A phenylalanine projects from a helix at the heart of this site, with a strand and several loops around it. The target is 4-hydroxybenzoyl-CoA thioesterase from Betaproteobacteria, and the binder is a 72-residue minibinder that meets it with two helices.

Target sequence: MDAKPDHCFEREVLVRFAHCDPAGIVFFPQYLVLFNGLVEDWFNDGLGIGYAHFVGERRCGLPIVKLDCEFKAPSRMGERLMLSLSVSRVGNSSITLQLRASAGGELRVLSTQVLVTTSLDSNKAIAIPEDLRRLL

Starting binder: SALEERERELFEEYAALAKKMMKIMMKIQAIRMRGDSPENRREIARLQREFARLMRQYRAAMEELAEVKAAQ

This is the structural model for those sequences.
């Protein structure tokens, strides 16, 4: 499987009151919610694979099996974050993502996530479906 | 300034606590994927107690950070 050199997918999000702790900075688990939304947008708008259909009708899941997260600087209520996603590795049943949140060019969060394609009926790992693999 | 230094220290505490808590979340998820058993339930309970302790530290740090920011 050849690595794709140019697969950065990006979306801007507004840091809202609901994302923040009392200090007015993003409460750290909210970054996972934001990154999950980015992955869904990537499927829908980047890959052209409907995420709801992938899960609900095809019964394929993408559980995170490994996660590393570095919190570099705070993100504050009212800021606009650029969320970005790139694929750094594609295995037989796994996809490694590099996820970033930045504002004004400043890196706020860096996360590496390993996702495994899984049957939601059997809960076992499956090979990456061919239509998905060809787009990675 | 002393307030700016304290703010930086509190953010460093936030980042360290967040990383530890995320690691605990992943450990719990991994145990759940192994299936249900009394041993697994006990290990999850221990990890949940550790997570709760870290969350209390996080809340205390964030309350102080809000106070430090208000003083600036």
């Amino acid at each position: 499987m050849d690595a794709k050199p140019d697969h950065c997918f990006e979306r801007e999000v507004l840091v809202r009151f609901a994302h923040c702790d009392p200090a007015g900075i993003v409460f750290f688990p909210q970054y996972l919610v934001l990154f999950n939304g980015l992955v869904e947008d990537w499927f829908n708008d980047g890959l052209g694979i409907g995420y709801a259909h992938f899960v609900g009708e095809r019964r394929c899941g993408l559980p995170i099996v490994k996660l590393d997260c570095e919190f570099k600087a705070p993100s504050r209520m009212g800021e606009r974050l650029m969320l970005s996603l790139s694929v750094s590795r594609v295995g037989n049943s796994s996809i490694t993502l590099q996820l970033r949140a930045s504002a004004g060019g400043e890196l706020r969060v860096l996360s590496t996530q390993v996702l495994v394609t899984t049957s939601l009926d059997s809960n076992k790992a499956i090979a990456i479906p061919e239509d998905l693999r060809r787009l990675l | 300034s002393a307030l700016e230094e304290r703010e930086r220290e509190l953010f460093e505490e936030y980042a360290a606590l967040a990383k530890k808590m995320m690691k605990i979340m992943m450990k719990i998820q991994a145990i759940r994927m192994r299936g249900d058993s009394p041993e697994n339930r006990r290990e999850i309970a221990r990890l949940q107690r550790e997570f709760a302790r870290l969350m209390r530290q996080y809340r205390a740090a964030m309350e102080e950070l809000a106070e430090v920011k208000a003083a600036q």

That phenylalanine is target F28, and binder Y14, A18, M21 and M22 gather around it. Each candidate makes its swaps in the current lead, initially the starting binder. Every structure, gain and loss described here is a computational estimate, not a measurement.

## Candidate 1

With F to Y at position 11, Y to F at 14 and A to V at 15, the variant should bind far less tightly than the current lead. No reliable pose emerges. F14 lacks the hydroxyl that Y14 offers the target backbone at V26 and F28, one possible cause among three swaps.

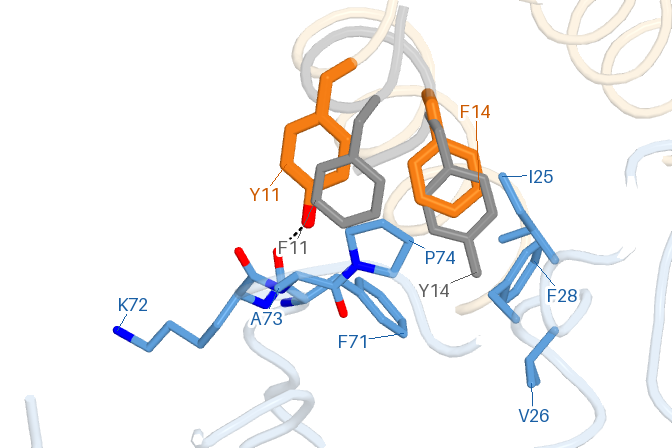
F to Y at 11 and Y to F at 14, old side chains gray and new orange, with target residues including V26, F28 and F71 in blue. Here and below, any dashes link polar atoms that lie close in one sampled model; some don't hold up in repeat predictions, and the text doesn't count them.

## Candidate 2

Between the current lead and a variant with E to P at position 7 and Y to I at 14, the better predicted binder is the lead. The salt bridge to target R76 goes, as do the tyrosine's hydrogen bonds and its packing against target F28 and F71. Proline may also strain the helix.

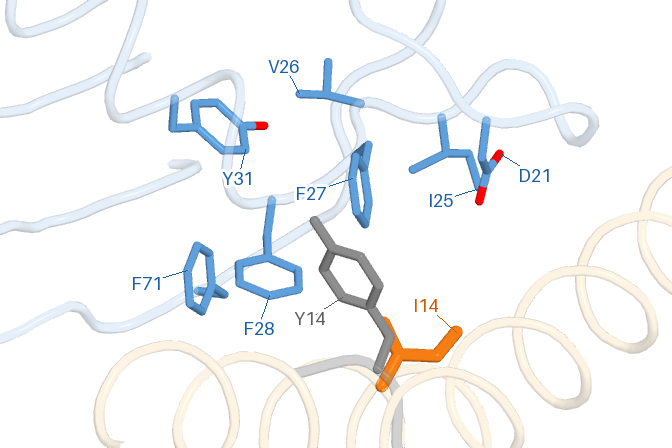
Y to I at 14, near target V26, F28 and F71.

## Candidate 3

Swapping F to Y at position 11, A to G at 18 and M to L at 33 is expected to leave a much weaker binder. Y11 hydrogen-bonds to the backbone of target A73 but releases F71 and K72. G18 only grazes target F28 and F71, and may loosen the helix. Position 33 stays unengaged, and binder K19 loses its salt bridge to target E70.

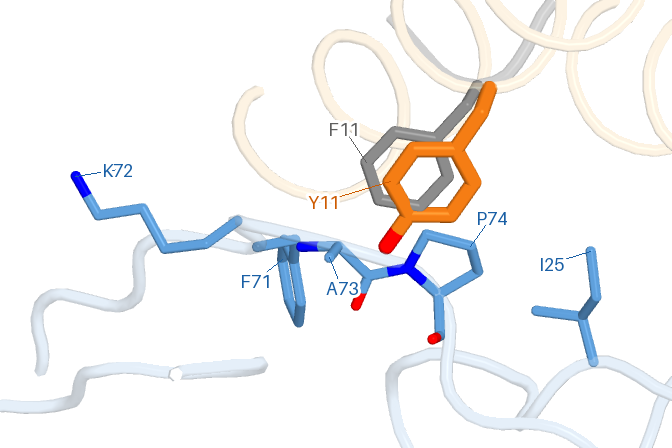
F to Y at 11, beside target F71 through P74.

## Candidate 4

Changing E to Q at position 7 and Y to E at 58 decreases predicted affinity. Q7 gives up the salt bridge to target R76. Where Y58 hydrogen-bonds to target D21 and rests on F27, E58 sets one negative charge beside another, which probably repels.

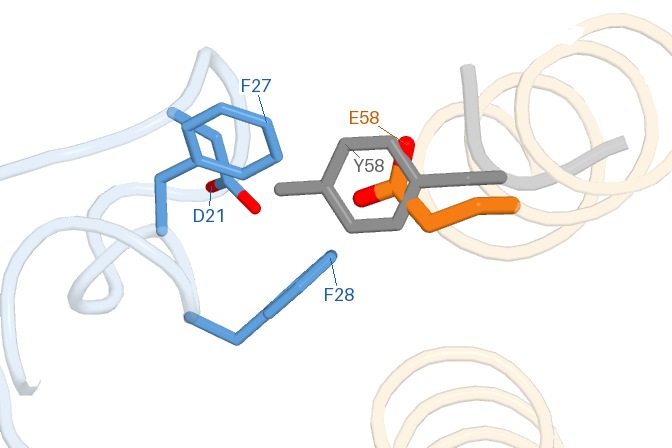
Y to E at 58, with target D21, F27 and F28.

## Candidate 5

With Y to H at position 14 and A to D at 66, computed binding strength shrinks. The shorter H14 keeps none of the tyrosine's contacts with target V26, F28 and F71. D66 all but leaves target A23, whose methyl group offers a charge little.

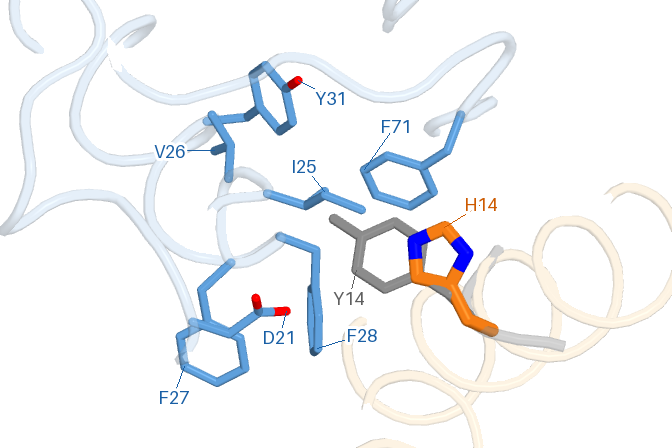
Y to H at 14, near target V26, F28 and F71.

## Candidate 6

After K to W at position 19 and M to E at 55, modelled binding moves sharply downward. The lead's K19 pairs with target E70, and its M55 lies against target F27. The swaps remove that positive charge and that nonpolar side chain, but without a dependable pose the cause stays open.

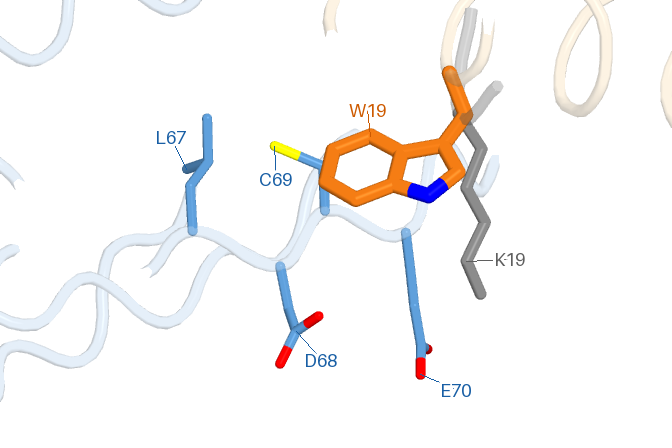
K to W at 19, beside target L67 through E70.

## Candidate 7

The variant with F to L at position 11 and M to V at 55 should bind much less tightly. Of the target stretch from F71 to P74, L11 holds only A73, and V55 falls away from target F27. The binder shifts and loses its salt bridge to target R76, suggesting that the smaller side chains seat it poorly.

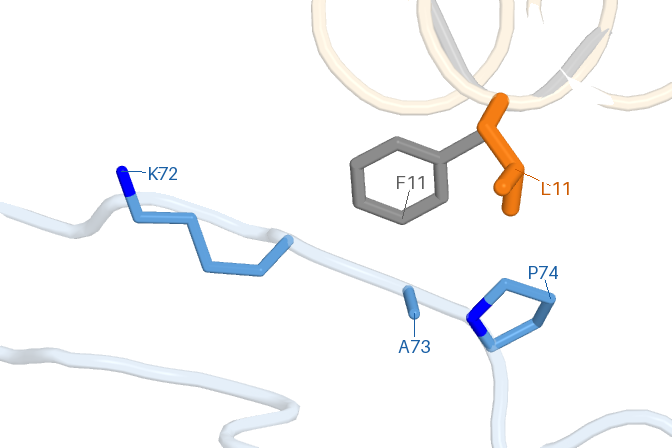
F to L at 11, with the old binder laid onto the new pose near target K72, A73 and P74.

## Candidate 8

Against a variant with M to F at position 33, M to K at 62 and L to V at 65, the current lead is by far the better predicted binder. F33 reaches target N123, and K62 trades packing on target I25 for a salt bridge with D21. V65 loses target A23, while binder M22 loses target C69 and F71. The new charge pair apparently cannot repay the lost packing.

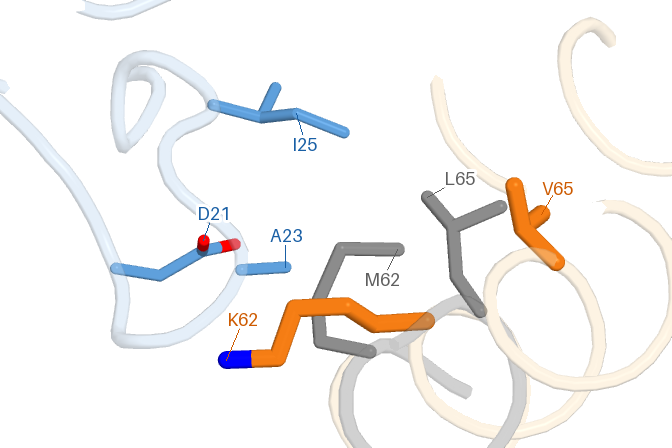
M to K at 62 and L to V at 65, with target D21, A23 and I25.

## Candidate 9

Swapping Y to M at position 14 and M to Y at 22 should leave a far weaker binder. The variant cannot be placed with confidence. The lead's M22 nestles among target F28, L32, L67, C69 and F71, where a rigid ring may not fit, and M14 lacks the tyrosine's hydroxyl.

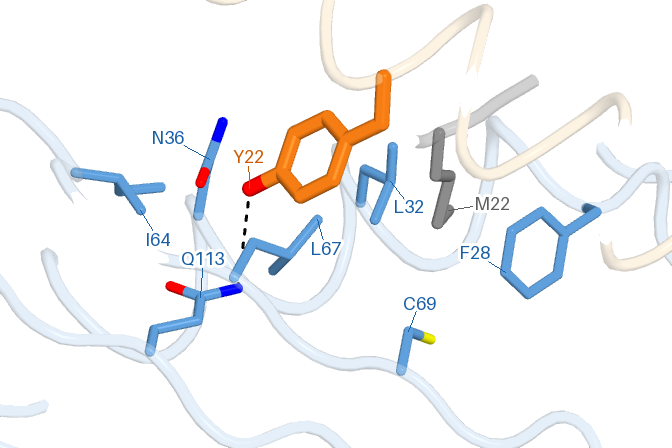
M to Y at 22, among target F28, L32, L67 and C69.

## Candidate 10

Changing M to A at position 26 and Y to F at 58 increases predicted affinity. A26 keeps target K66 and L67 while releasing I64 and V65. F58 gives up the hydrogen bond to target D21 and lies against both F27 and F28. Binder K23 gains a salt bridge to target D68, so less bulk at 26 may let the helix settle against the strand. Both swaps carry forward.

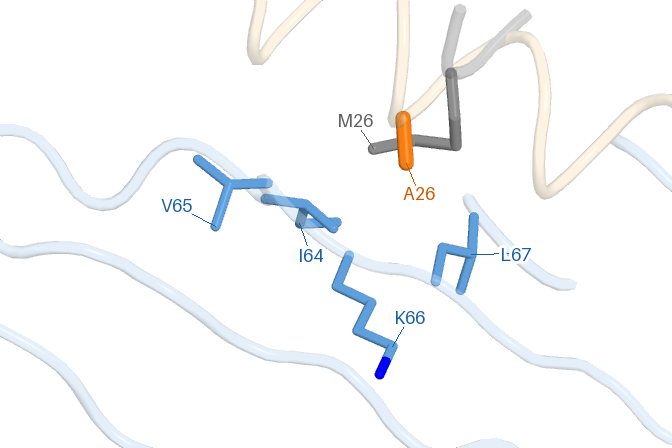
M to A at 26, beside target I64 through L67.

## Candidate 11

With K to R at position 19, M to F at 33 and K to R at 69, computed binding strength grows. R19 keeps the lead's salt bridge to target D68, while the one to E70 becomes packing. In the lead, M33 touches target P63, V65 and V116; F33 covers P63, T118, L120 and N123, a patch that seems to suit a broad ring. R69 adds a hydrogen bond to the backbone of target A23, despite the like charge of target R76. All three carry forward.

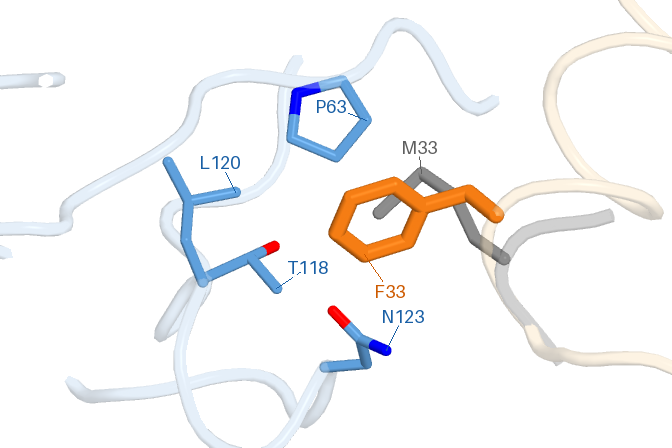
M to F at 33, with the old binder laid onto the new pose near target P63, T118, L120 and N123.

## Candidate 12

After F to W at position 11 and A to L at 18, modelled binding falls steeply. No trustworthy pose results. Both original residues sit against target F71, so enlarging them may overcrowd it.

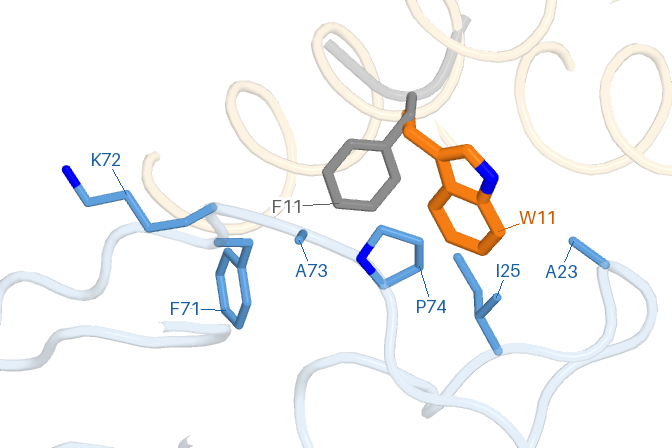
F to W at 11, with the variant laid onto the earlier pose near target I25 and F71 through P74.

## Candidate 13

With A to M at position 26 and R to W at 69, the variant should bind far less tightly. M26 regains target I64, and W69 spreads over target A23, I25, P74 and R76 without the backbone hydrogen bond. Binder E7, F11 and Y14 each lose a contact, so the added bulk may disturb the fit.

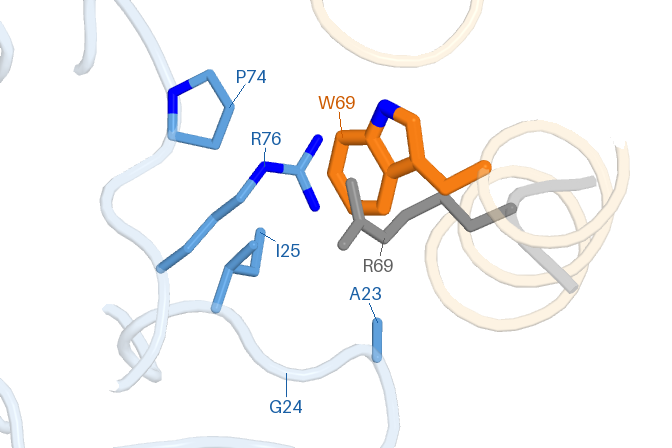
R to W at 69, near target A23, I25, P74 and R76.

## Candidate 14

Between the current lead and a variant with L to M at position 65 and A to D at 66, prediction favors the lead. Both positions lose their hold on target A23, and binder Y14 loses the hydrogen bond it now makes to target D21. As in candidate 5, aspartate seems a poor partner for this loop.

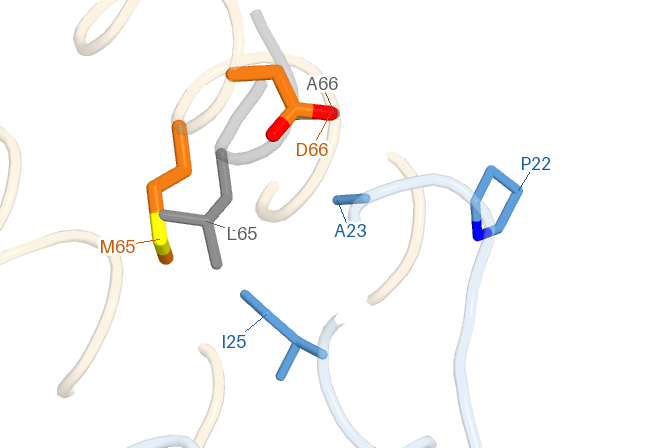
L to M at 65 and A to D at 66, with target P22, A23 and I25.

## Candidate 15

Swapping E to Y at position 7, A to R at 18 and A to F at 26 is predicted to leave a much weaker binder. The pose is uncertain. Plausibly, large side chains cannot fit where the alanines meet target F28, F71 and L67, and Y7 has no charge to offer target R76.

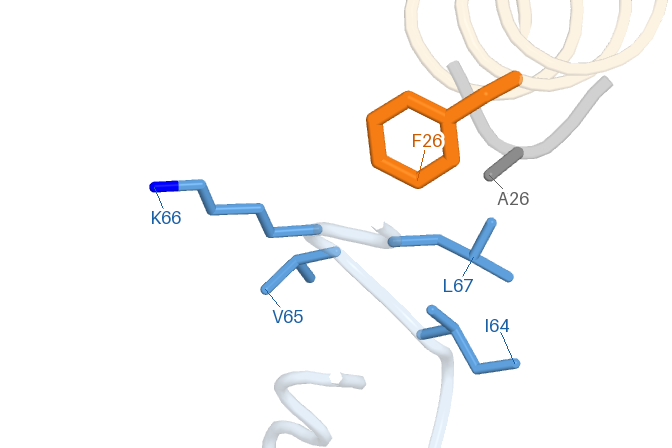
A to F at 26, beside target I64 through L67.

## Candidate 16

Changing E to V at position 7, F to W at 33 and F to I at 58 lowers predicted affinity. V7 loses target R76, W33 loses target N123 but keeps the rest of its patch, and I58 holds target F28 without F27. Any of these could contribute.

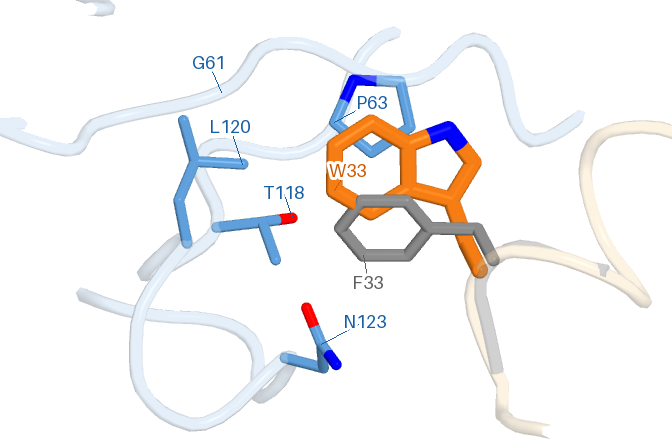
F to W at 33, with target P63, T118, L120 and N123.

## Candidate 17

With R to Q at position 19, F to V at 33 and F to Y at 58, computed binding strength shrinks greatly. Q19 replaces the salt bridge to target D68 with a hydrogen bond, and V33 reaches only target P63. Y58 restores its hydrogen bond to target D21, apparently too little to compensate.

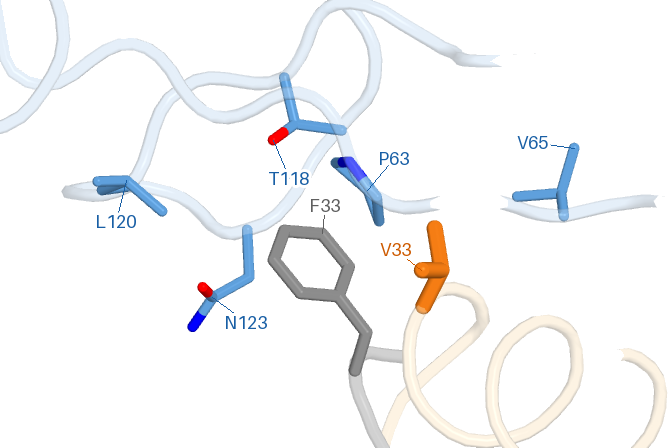
F to V at 33, with target P63, T118, L120 and N123.

## Candidate 18

After R to Y at position 19 and F to V at 33, modelled binding moves far downward. Y19 hydrogen-bonds to target D68 and touches C69, while V33 again keeps only target P63. Like candidate 17, this removes both a charge and a ring, so their effects cannot be separated.

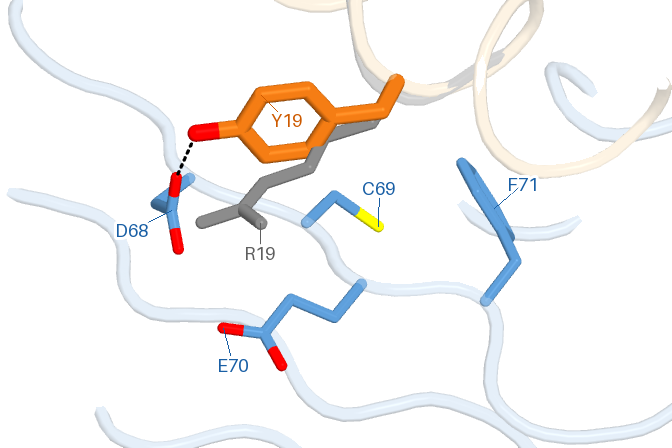
R to Y at 19, beside target D68 through F71.

## Candidate 19

The variant with A to L at position 30 and M to D at 55 should bind more tightly than the current lead. Where A30 only skims target I64 and V65, L30 rests on V65, though binder F33 lets go of target N123. By now position 55 has no lasting contact as either residue, so the new nonpolar packing is the likelier cause. Both swaps are kept.

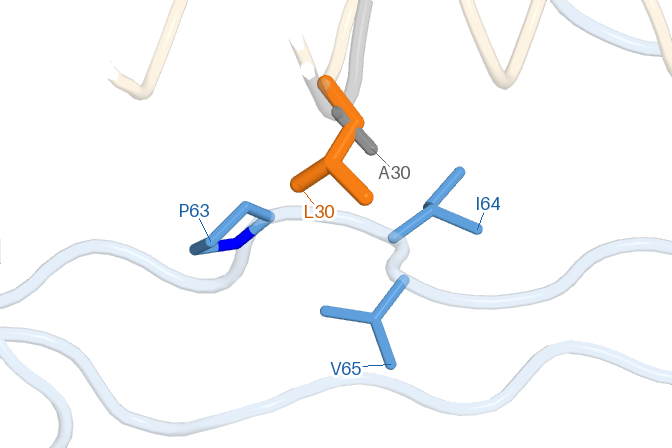
A to L at 30, with target P63, I64 and V65.

## What this target wants

Candidate 19 is the best design overall. It includes the swaps of candidates 10 and 11, has a confidently modelled interface, and is predicted to bind far better than the start.

Final binder: SALEERERELFEEYAALARKMMKIMAKIQLIRFRGDSPENRREIARLQREFARLDRQFRAAMEELAEVRAAQ

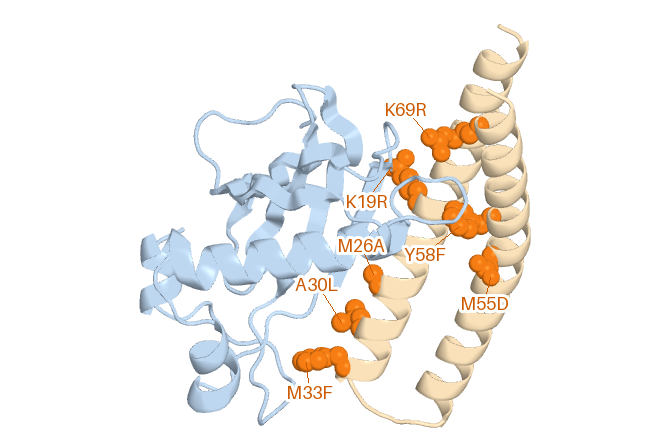
The final complex, with the target pale blue, the binder pale orange and side chains that differ from the start as orange spheres.

The predictions favor a closely fitted nonpolar core around target F28 and F71, built from binder F11, A18, M21 and M22, with a hydrogen-bonding Y14 alongside. Along the target strand, they favor positive R19 and K23 facing target D68, a small A26 at target L67 and L30 at target V65. Binder F33 then covers target P63, T118 and L120. On the second helix, they favor F58 against target F27 and F28, nonpolar M62, L65 and A66 on the target loop from D21 to A23, and R69 bonding to that loop's backbone. Binder E7 supplies a partner for target R76.

They disfavor replacing binder F11 or Y14, adding bulk at 18, 22 or 26, shrinking 33 to valine, removing the charge at 7 or 19, and placing acids at 58 or 66. Because every candidate combines swaps, each single-position preference remains an inference.